# Mutations in a nanobody designed against UPF0102 protein GX955_03260

Target, UPF0102 protein GX955_03260 from Treponema sp.: MQKLKSTPLSTSEKGKKGEERAVRYLVEKNYEILEQNWRTRKGEIDIIAKQDECIIFVEVKTIPKGNIDTLSRLLDKQKQEKILKTAKYYLENNRQYSNYYIRFDVLVMGLASLEEVYHIENAFLE

Starting nanobody binder, numbered sequentially: DVQLVESGGGLVQPGGSLRLSCAASESRFYFPGLAWYRQGPGEQRELVAVISLTGNAVYADSVKGRFTISRDNAKNMVYLLMSNLRPEDTAVYYCNRIFGEPWGQGTQVTVSS

Computed backbone of the complex, before any changes:
């Protein structure tokens, strides 16, 4: 079983690499990872995490070269609504979290001046 | 829901300074990542500065080095300190979440000699 490294990263491979970095960031900040790439008929959530008494639904965005103008356009209302519906479905199927606080975060990878994760907590409301 | 109220605008001469304030009605524990936007006459609303809950800030190139966004989580306040103001900074300034609605009334900043 050999597999030589691939050449240039595709958009899909950059997205996967960004999500892997996002998970490491969250673990380093003492989040517990509950799910990755959690998919349903209602939508998809990139990462579901827990910290203290809070369930955090995380959207990961990798931008090739970003500045502040790209931040406001990362999620439209339709995507936000899909995330909210998918999160509700998750909570309905995980009633052990019924008394937890809920938070929606965005992690931005590749923002121009930083190699690090830009963490936008409470990026939108339910 | 979070209610955000902008204040501190006014008339100022070129080269002057002004500090805008944004008061949030919600608990500081869940105070969202906040942004200042502005909309000049006949222009689209543009993002000026963003500050995360933990205080990390990002700025538009047009204001970098002149504007400073900050927050006081104990007071549920976000500020925009504007220095070395120019006529092109004239706009209505809005405070909001990065991906949020609705928009408040904003606060007018006019830079004129």
């Amino acid at each position: 079983m050999q597999k030589l490294k691939s050449t240039p990263l595709s958009t899909s491979e950059k997205g996967k690499k960004g999500e892997e970095r996002a998970v490491r960031y969250l673990v380093e900040k003492n989040y517990e990872i509950l799910e990755q790439n959690w998919r349903t008929r209602k939508g998809e959530i990139d990462i579901i995490a827990k910290q203290d008494e809070c369930i955090i639904f995380v959207e990961v965005k990798t931008i090739p070269k970003g500045n502040i103008d790209t931040l406001s356009r990362l999620l439209d209302k339709q995507k936000q609504e899909k995330i909210l519906k998918t999160a509700k479905y998750y909570l309905e199927n995980n009633r052990q979290y019924s008394n937890y606080y809920i938070r929606f975060d965005v992690l931005v990878m590749g923002l121009a001046s930083l190699e690090e994760v830009y963490h936008i907590e409470n990026a939108f409301l339910e | 829901d979070v209610q955000l109220v902008e204040s501190g605008g006014g008339l100022v001469q070129p080269g002057g300074s002004l500090r805008l304030s944004c008061a949030a009605s919600e608990s500081r524990f869940y105070f969202p990542g906040l942004a200042w936007y502005r909309q000049g006459p006949g222009e689209q609303r543009e993002l000026v500065a963003v500050i995360s809950l933990t205080g990390n800030a990002v700025y538009a190139d047009s204001v970098k080095g002149r504007f400073t966004i900050s927050r006081d989580n104990a007071k549920n306040m976000v500020y925009l300190l504007m220095s070395n103001l120019r006529p092109e900074d004239t706009a209505v300034y809005y405070c909001n979440r990065i991906f949020g609605e609705p928009w408040g009334q904003g606060t007018q900043v006019t830079v004129s000699s």

Every structure and effect reported here came from computational modelling of the interface, not from measurement.

## Tryptophan in place of Phe99

Phe99, in the binder's CDR3, lay against target Ser72, Leu74, Leu75, Val106 and Ala123, and its backbone hydrogen-bonded to target Gln80. The tryptophan mutant looked like an improvement in the predictions and became the template. Trp99 kept those contacts, reached target Leu71 and Ile120, and hydrogen-bonded to the Leu71 backbone. The larger indole probably filled this hydrophobic site more fully while supplying a donor that phenylalanine lacks.

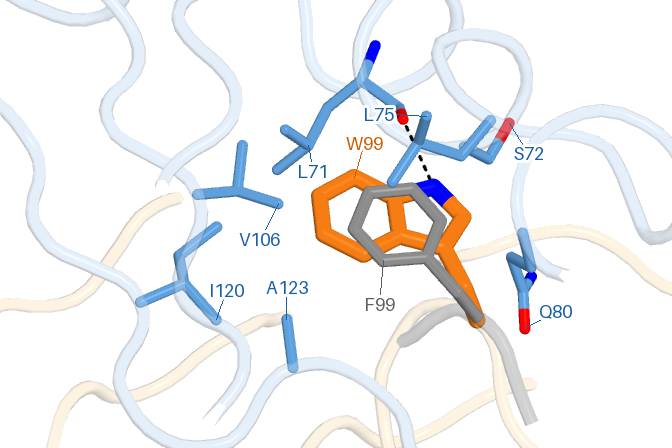
Tryptophan (new side chain, orange) in place of Phe99 (old, gray), with target residues (blue) including Leu71, Leu75 and Ile120. The close-ups each come from a single predicted structure, whose polar contacts are dashed; the description keeps to bonds found in a majority of the models.

## Leucine in place of Val58

Val58, in CDR2, touched target Ile68, Leu111 and Tyr118. With leucine, the binder was predicted to bind about equally well, and valine stayed. Leu58 lost Leu111 but kept the other two, apparently enough for this nonpolar patch.

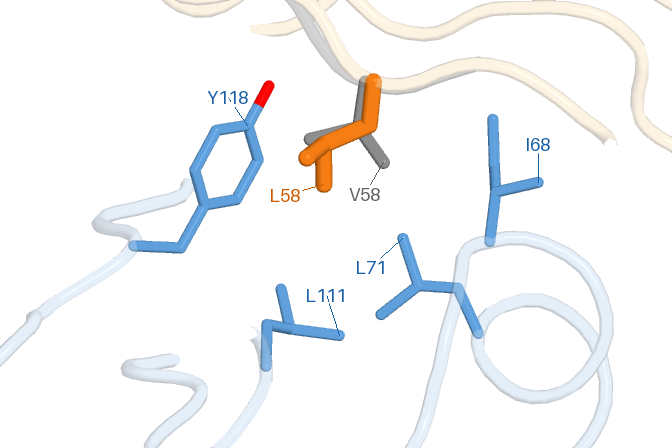
Leucine in place of Val58, with target Ile68, Leu111 and Tyr118.

## Tryptophan in place of Asn56 and glycine in place of Val58

In CDR2, the Asn56 backbone hydrogen-bonded to target Tyr118, while Val58 covered the nonpolar patch. Put simply, the pair was predicted to make the binder stick far less tightly, and was dropped. No reliable pose emerged. Added bulk, lost packing or both could have been responsible.

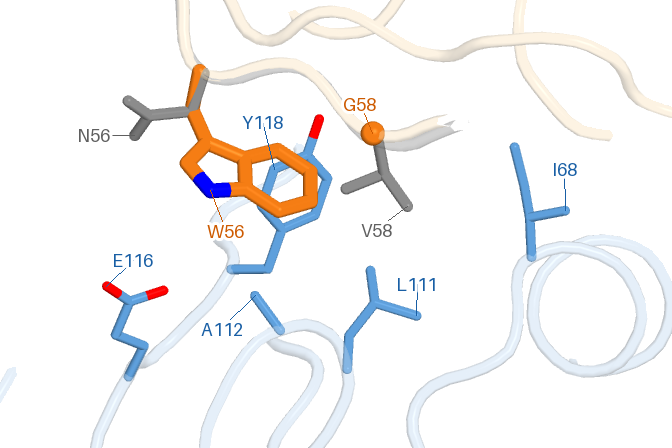
Tryptophan and glycine in place of Asn56 and Val58, laid onto the template's pose, with target Ile68, Leu111 and Tyr118.

## Phenylalanine in place of Tyr59

Tyr59, in CDR2, only grazed target Ile68. The mutant looked essentially unchanged in the model and was not kept. Phe59 was just as peripheral, suggesting that the hydroxyl contributed little.

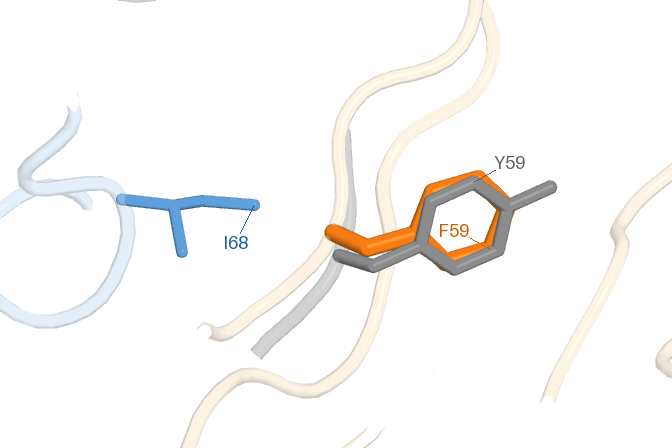
Phenylalanine in place of Tyr59, with target Ile68.

## Serine in place of Pro32

Pro32, in CDR1, rested against Asn122 in a target loop. With serine, the binder was predicted to bind better, and this mutant became the template. Ser32 hydrogen-bonded to the Asn122 backbone, so a small polar side chain probably suited the loop better than a ring unable to donate such a bond.

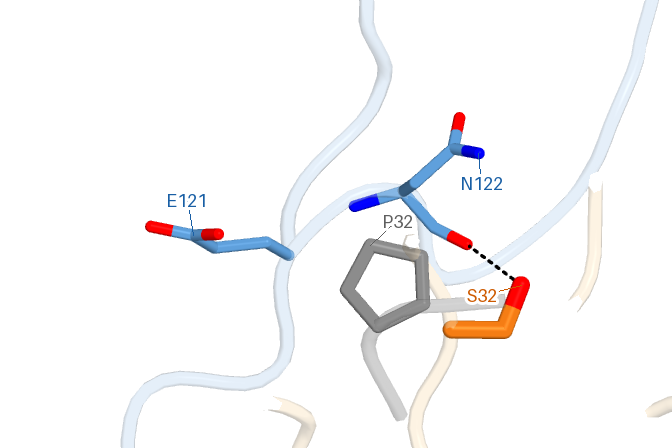
Serine in place of Pro32, with target Glu121 and Asn122.

## Tryptophan in place of Leu34

Leu34, in CDR1, had no consistent contact with the target. Tryptophan was predicted to make the binder stick far less tightly and was rejected. The complex could not be modelled with confidence. This position usually faces a nanobody's core, where an indole may have disturbed the fold.

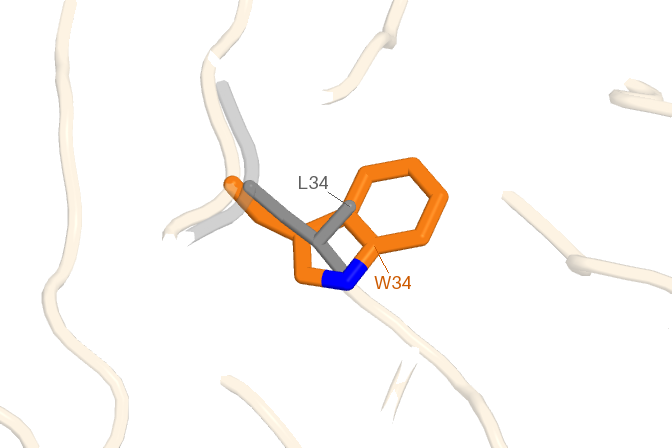
Tryptophan in place of Leu34, with no target residue close enough to draw.

## Proline in place of Val58

Val58 still lay against target Ile68, Leu111 and Tyr118. The proline mutant looked like a step backward in the predictions and was discarded. Pro58 lost Leu111. Binder Leu53 gained target Glu121, but binder Tyr37 left target Ser72, and the backbone hydrogen bonds from binder Ser52 and Trp99 to target Tyr118 and Gln80 disappeared. Since leucine had lost Leu111 harmlessly, proline's backbone constraint was the likelier cause.

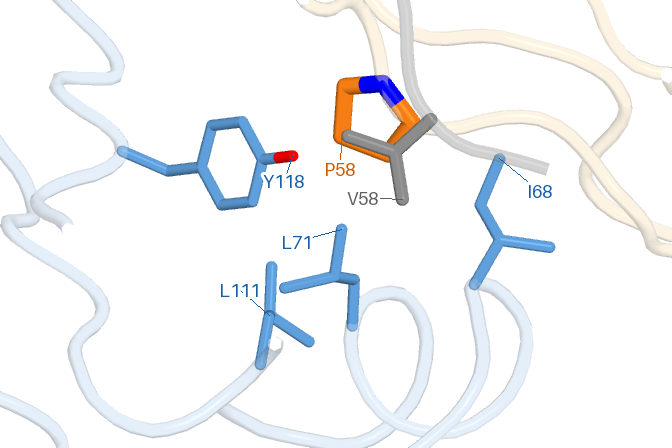
Proline in place of Val58, with target Ile68, Leu111 and Tyr118.

## Isoleucine in place of Val50 and glycine in place of Arg97

Val50, in CDR2, contacted target Ile68 and Tyr118, and Arg97, in CDR3, contacted target Leu125. With both mutations, the binder was predicted to bind far worse, and neither was kept. The model found no dependable pose. Isoleucine may have crowded the interface or glycine loosened CDR3, but their effects were not separated.

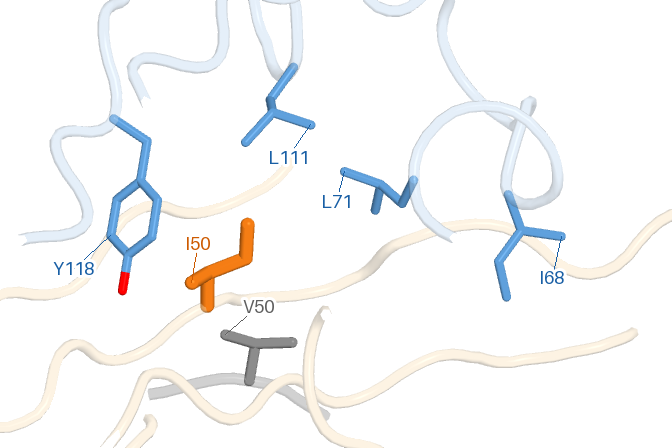
Isoleucine in place of Val50, with target Ile68, Leu71 and Tyr118.

## Tyrosine in place of Arg97 and valine in place of Trp99

Arg97 touched target Leu125, and Trp99 occupied the hydrophobic site around target Leu71, Leu75 and Ile120. The pair was predicted to loosen the binder's hold greatly and was dropped. No credible pose remained. Valine could neither fill the site nor replace the indole's hydrogen bond, a plausible cause, although tyrosine may have contributed.

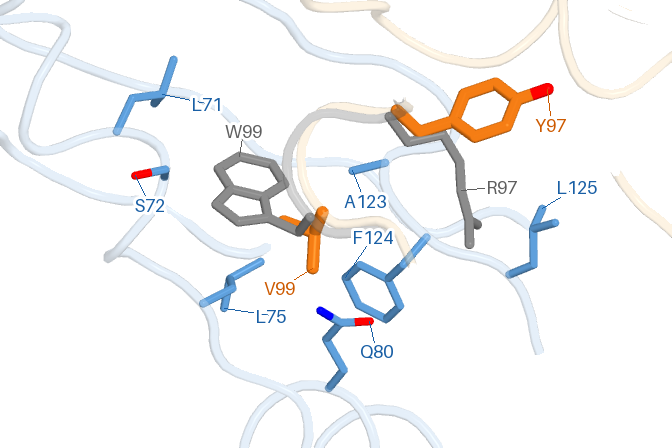
Tyrosine and valine in place of Arg97 and Trp99, laid onto the template's pose, with target Leu71, Leu75 and Leu125.

## Tryptophan in place of Ile51

Ile51, in CDR2, made only marginal contact with target Tyr118. The mutant looked like a setback in the model and was rejected. Trp51 stayed marginal, but the backbone hydrogen bond to Tyr118 shifted from binder Ser52 to Val50. Binder Leu53 gained target Glu121, while binder Tyr37 lost target Ser72. The bulk may have displaced CDR2 without adding packing of its own.

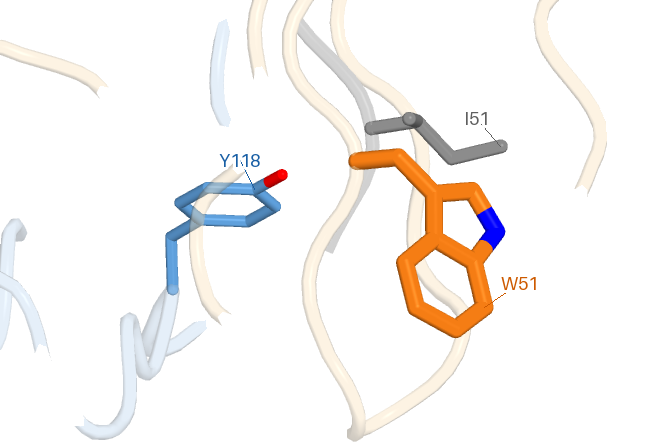
Tryptophan in place of Ile51, with target Tyr118.

## Threonine in place of Val58

Val58 presented two methyl groups near target Ile68, Leu111 and Tyr118. With threonine, the binder was predicted to bind worse, so valine stayed. Thr58 kept all three contacts, and binder Val50 gained a backbone hydrogen bond to Tyr118 while binder Ser52 stopped packing against it. Threonine matches valine in shape, so its hydroxyl was probably unwelcome on this nonpolar surface.

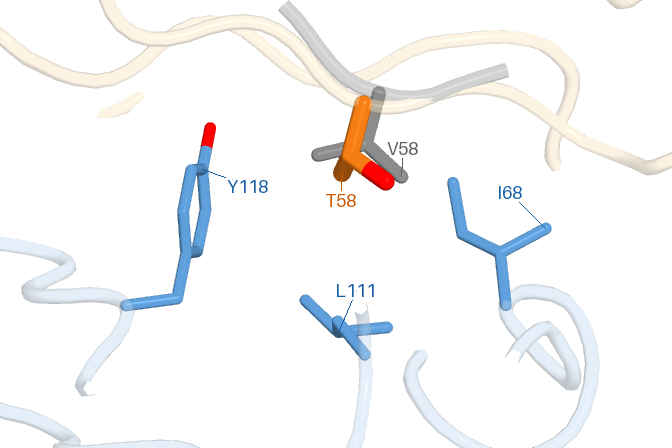
Threonine in place of Val58, with target Ile68, Leu111 and Tyr118.

## Leucine in place of Arg28 and aspartate in place of Trp99

Arg28, in CDR1, lay against target Leu125, while Trp99 filled the hydrophobic site. In short, the pair was predicted to make the binder stick far less tightly, and was discarded. The pose became uncertain. Burying a carboxylate among target Leu71, Leu75 and Val106 would likely be costly, though neither mutation was tested alone.

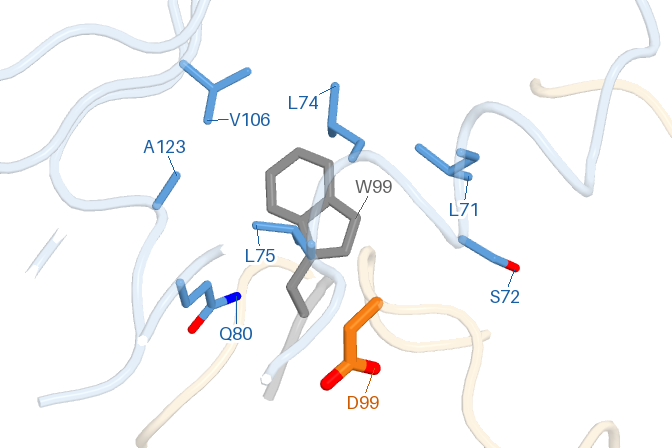
Aspartate in place of Trp99, with target Leu71, Leu75 and Val106.

## Isoleucine in place of Asn56

Asn56 reached target Tyr118 through a backbone hydrogen bond. The mutant looked about level with the template in the predictions and was not adopted. Ile56 kept the bond and added packing on Tyr118. Binder Leu53 gained target Glu121 and binder Tyr37 lost target Ser72, with no evident net benefit.

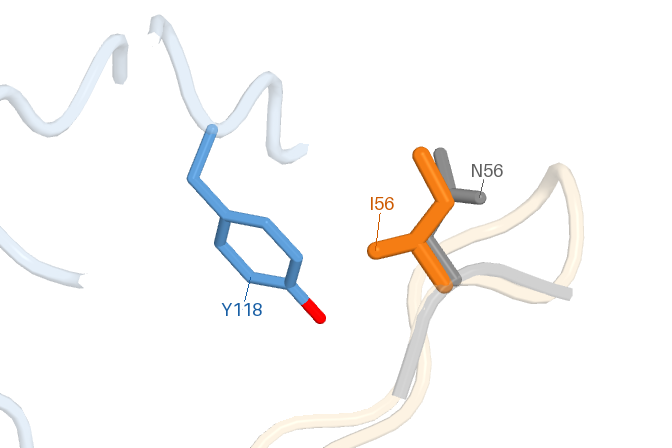
Isoleucine in place of Asn56, with target Tyr118.

## Serine in place of Asn56

Asn56, with its backbone bond to target Tyr118, was mutated again. With serine, the binder was predicted to bind equally well, and asparagine stayed. The bond persisted, and its independence from the side chain probably explained why both serine and isoleucine were tolerated.

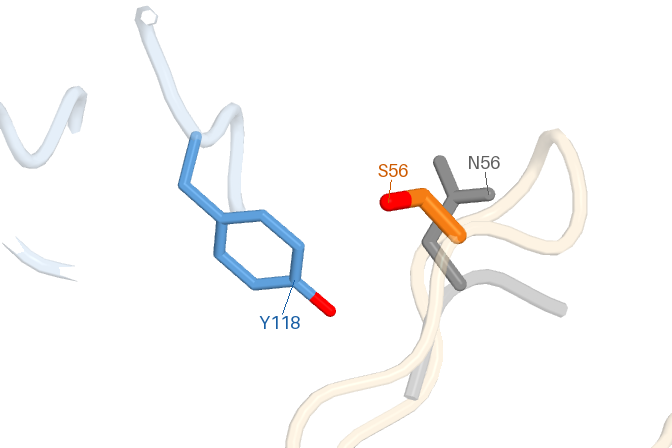
Serine in place of Asn56, with target Tyr118.

## Lysine in place of Gly33

Gly33, in CDR1, just brushed target Ile120 and Glu121. Lysine was predicted to weaken the binder's grip greatly and was rejected. No trustworthy pose was obtained. Despite the nearby glutamate, there was probably too little room for a long, charged side chain.

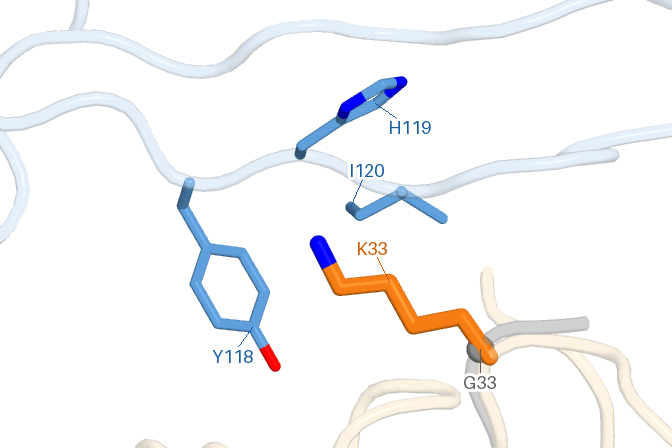
Lysine in place of Gly33, laid onto the template's pose, with target Tyr118, His119 and Ile120.

## Asparagine in place of Ser52

Ser52, in CDR2, touched target Tyr118 and bonded to it through the backbone. The mutant looked like an improvement in the model and became the template. Asn52 retained both interactions and added a hydrogen bond to the backbone of target His119, while binder Val50 gained target Leu71. The longer amide probably reached a group on this target strand that serine could not.

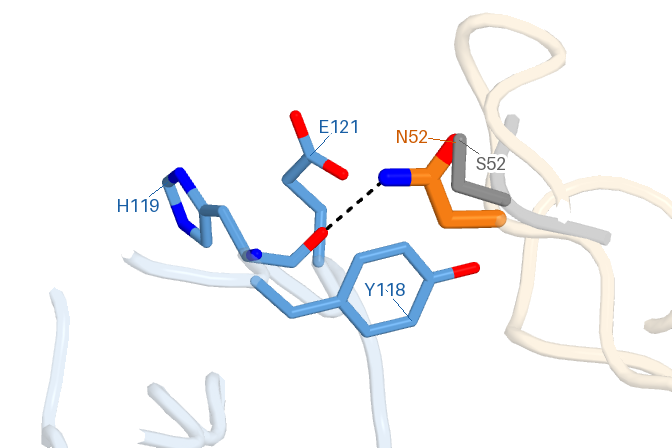
Asparagine in place of Ser52, with target Tyr118, His119 and Glu121.

## Arginine in place of Tyr59

Tyr59 remained at the fringe, near target Ile68. With arginine, the binder was predicted to bind about as well, and tyrosine stayed. Arg59 also scarcely reached Ile68, suggesting that neither charge nor aromaticity mattered much here.

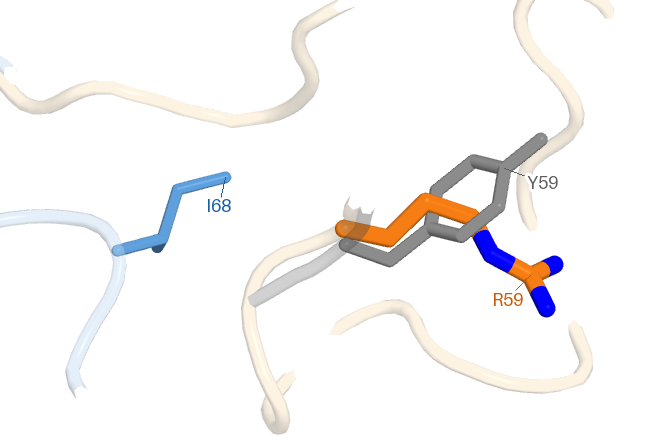
Arginine in place of Tyr59, with target Ile68.

## Alanine in place of Gly33 and arginine in place of Thr54

Gly33 skimmed target Ile120 and Glu121, and Thr54, in CDR2, had no persistent target contact. Together, the mutations were predicted to make the binder stick more tightly, and both entered the template.

Ala33 remained a marginal contact, whereas Arg54 formed a salt bridge with target Glu121, despite lying near the like-charged target Lys29. Binder Phe31 and Ser32 picked up hydrogen bonds to target Asn122, and binder Glu101 formed a salt bridge with target Lys77, although binder Val50 lost target Leu71. The Arg54 charge pair was a plausible contributor, but neither mutation could be credited alone.

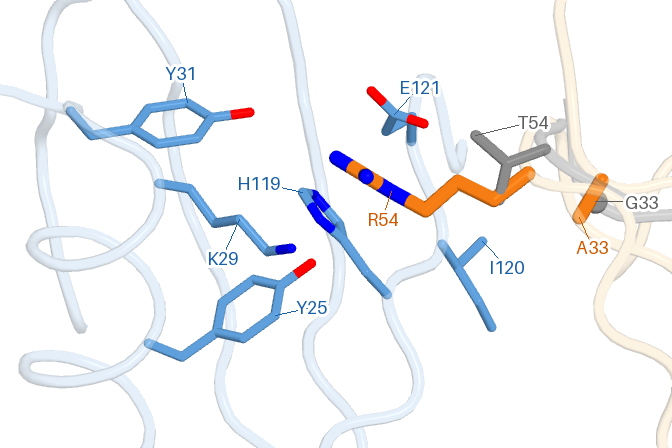
Alanine and arginine in place of Gly33 and Thr54, with target Lys29, Ile120 and Glu121.

## Leucine in place of Val58 on the updated template

Val58 again contacted target Ile68, Leu111 and Tyr118. The mutant looked no different in predicted binding and was not kept. This time Leu58 held Leu111 and Tyr118 but lost Ile68, suggesting that either aliphatic residue covered the patch adequately.

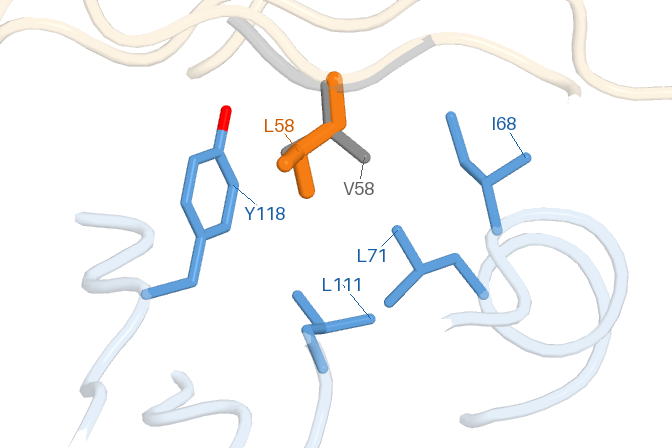
Leucine in place of Val58, with target Ile68, Leu111 and Tyr118.

## The final design

The best design carried serine in place of Pro32, alanine in place of Gly33, asparagine in place of Ser52, arginine in place of Thr54 and tryptophan in place of Phe99. It was predicted to bind far better than the starting nanobody, with a confidently modelled interface.

Final sequence: DVQLVESGGGLVQPGGSLRLSCAASESRFYFSALAWYRQGPGEQRELVAVINLRGNAVYADSVKGRFTISRDNAKNMVYLLMSNLRPEDTAVYYCNRIWGEPWGQGTQVTVSS

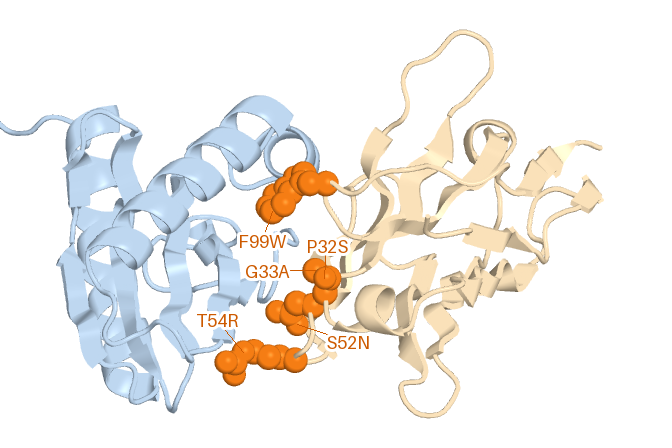
The final complex, with the target pale blue, the binder pale orange and side chains differing from the start as orange spheres.

## What the predictions favored for this target

The predictions favored a large aromatic at binder position 99, with tryptophan lying among target Leu71, Leu74, Leu75, Val106, Ile120 and Ala123 and hydrogen-bonding to the Leu71 backbone. Binder Leu47 and Ile98 extended this nonpolar contact, and position 58 suited valine or leucine against the target's Ile68, Leu111 and Tyr118 patch.

Along target Tyr118 to Asn122, they favored compact hydrogen-bonding side chains, namely asparagine at binder position 52 and serine at 32. Complementary charges accompanied these, with binder Arg54 facing target Glu121 and binder Glu101 facing target Lys77. Binder position 33 accommodated glycine or alanine, while 56 and 59 tolerated several substitutions without gain.

They disfavored lysine at binder position 33, tryptophan at 34 or 51, and proline or threonine at 58. Double mutants that replaced Trp99 or Arg97, or put glycine at 58, also fared very poorly, although the individual causes were not isolated.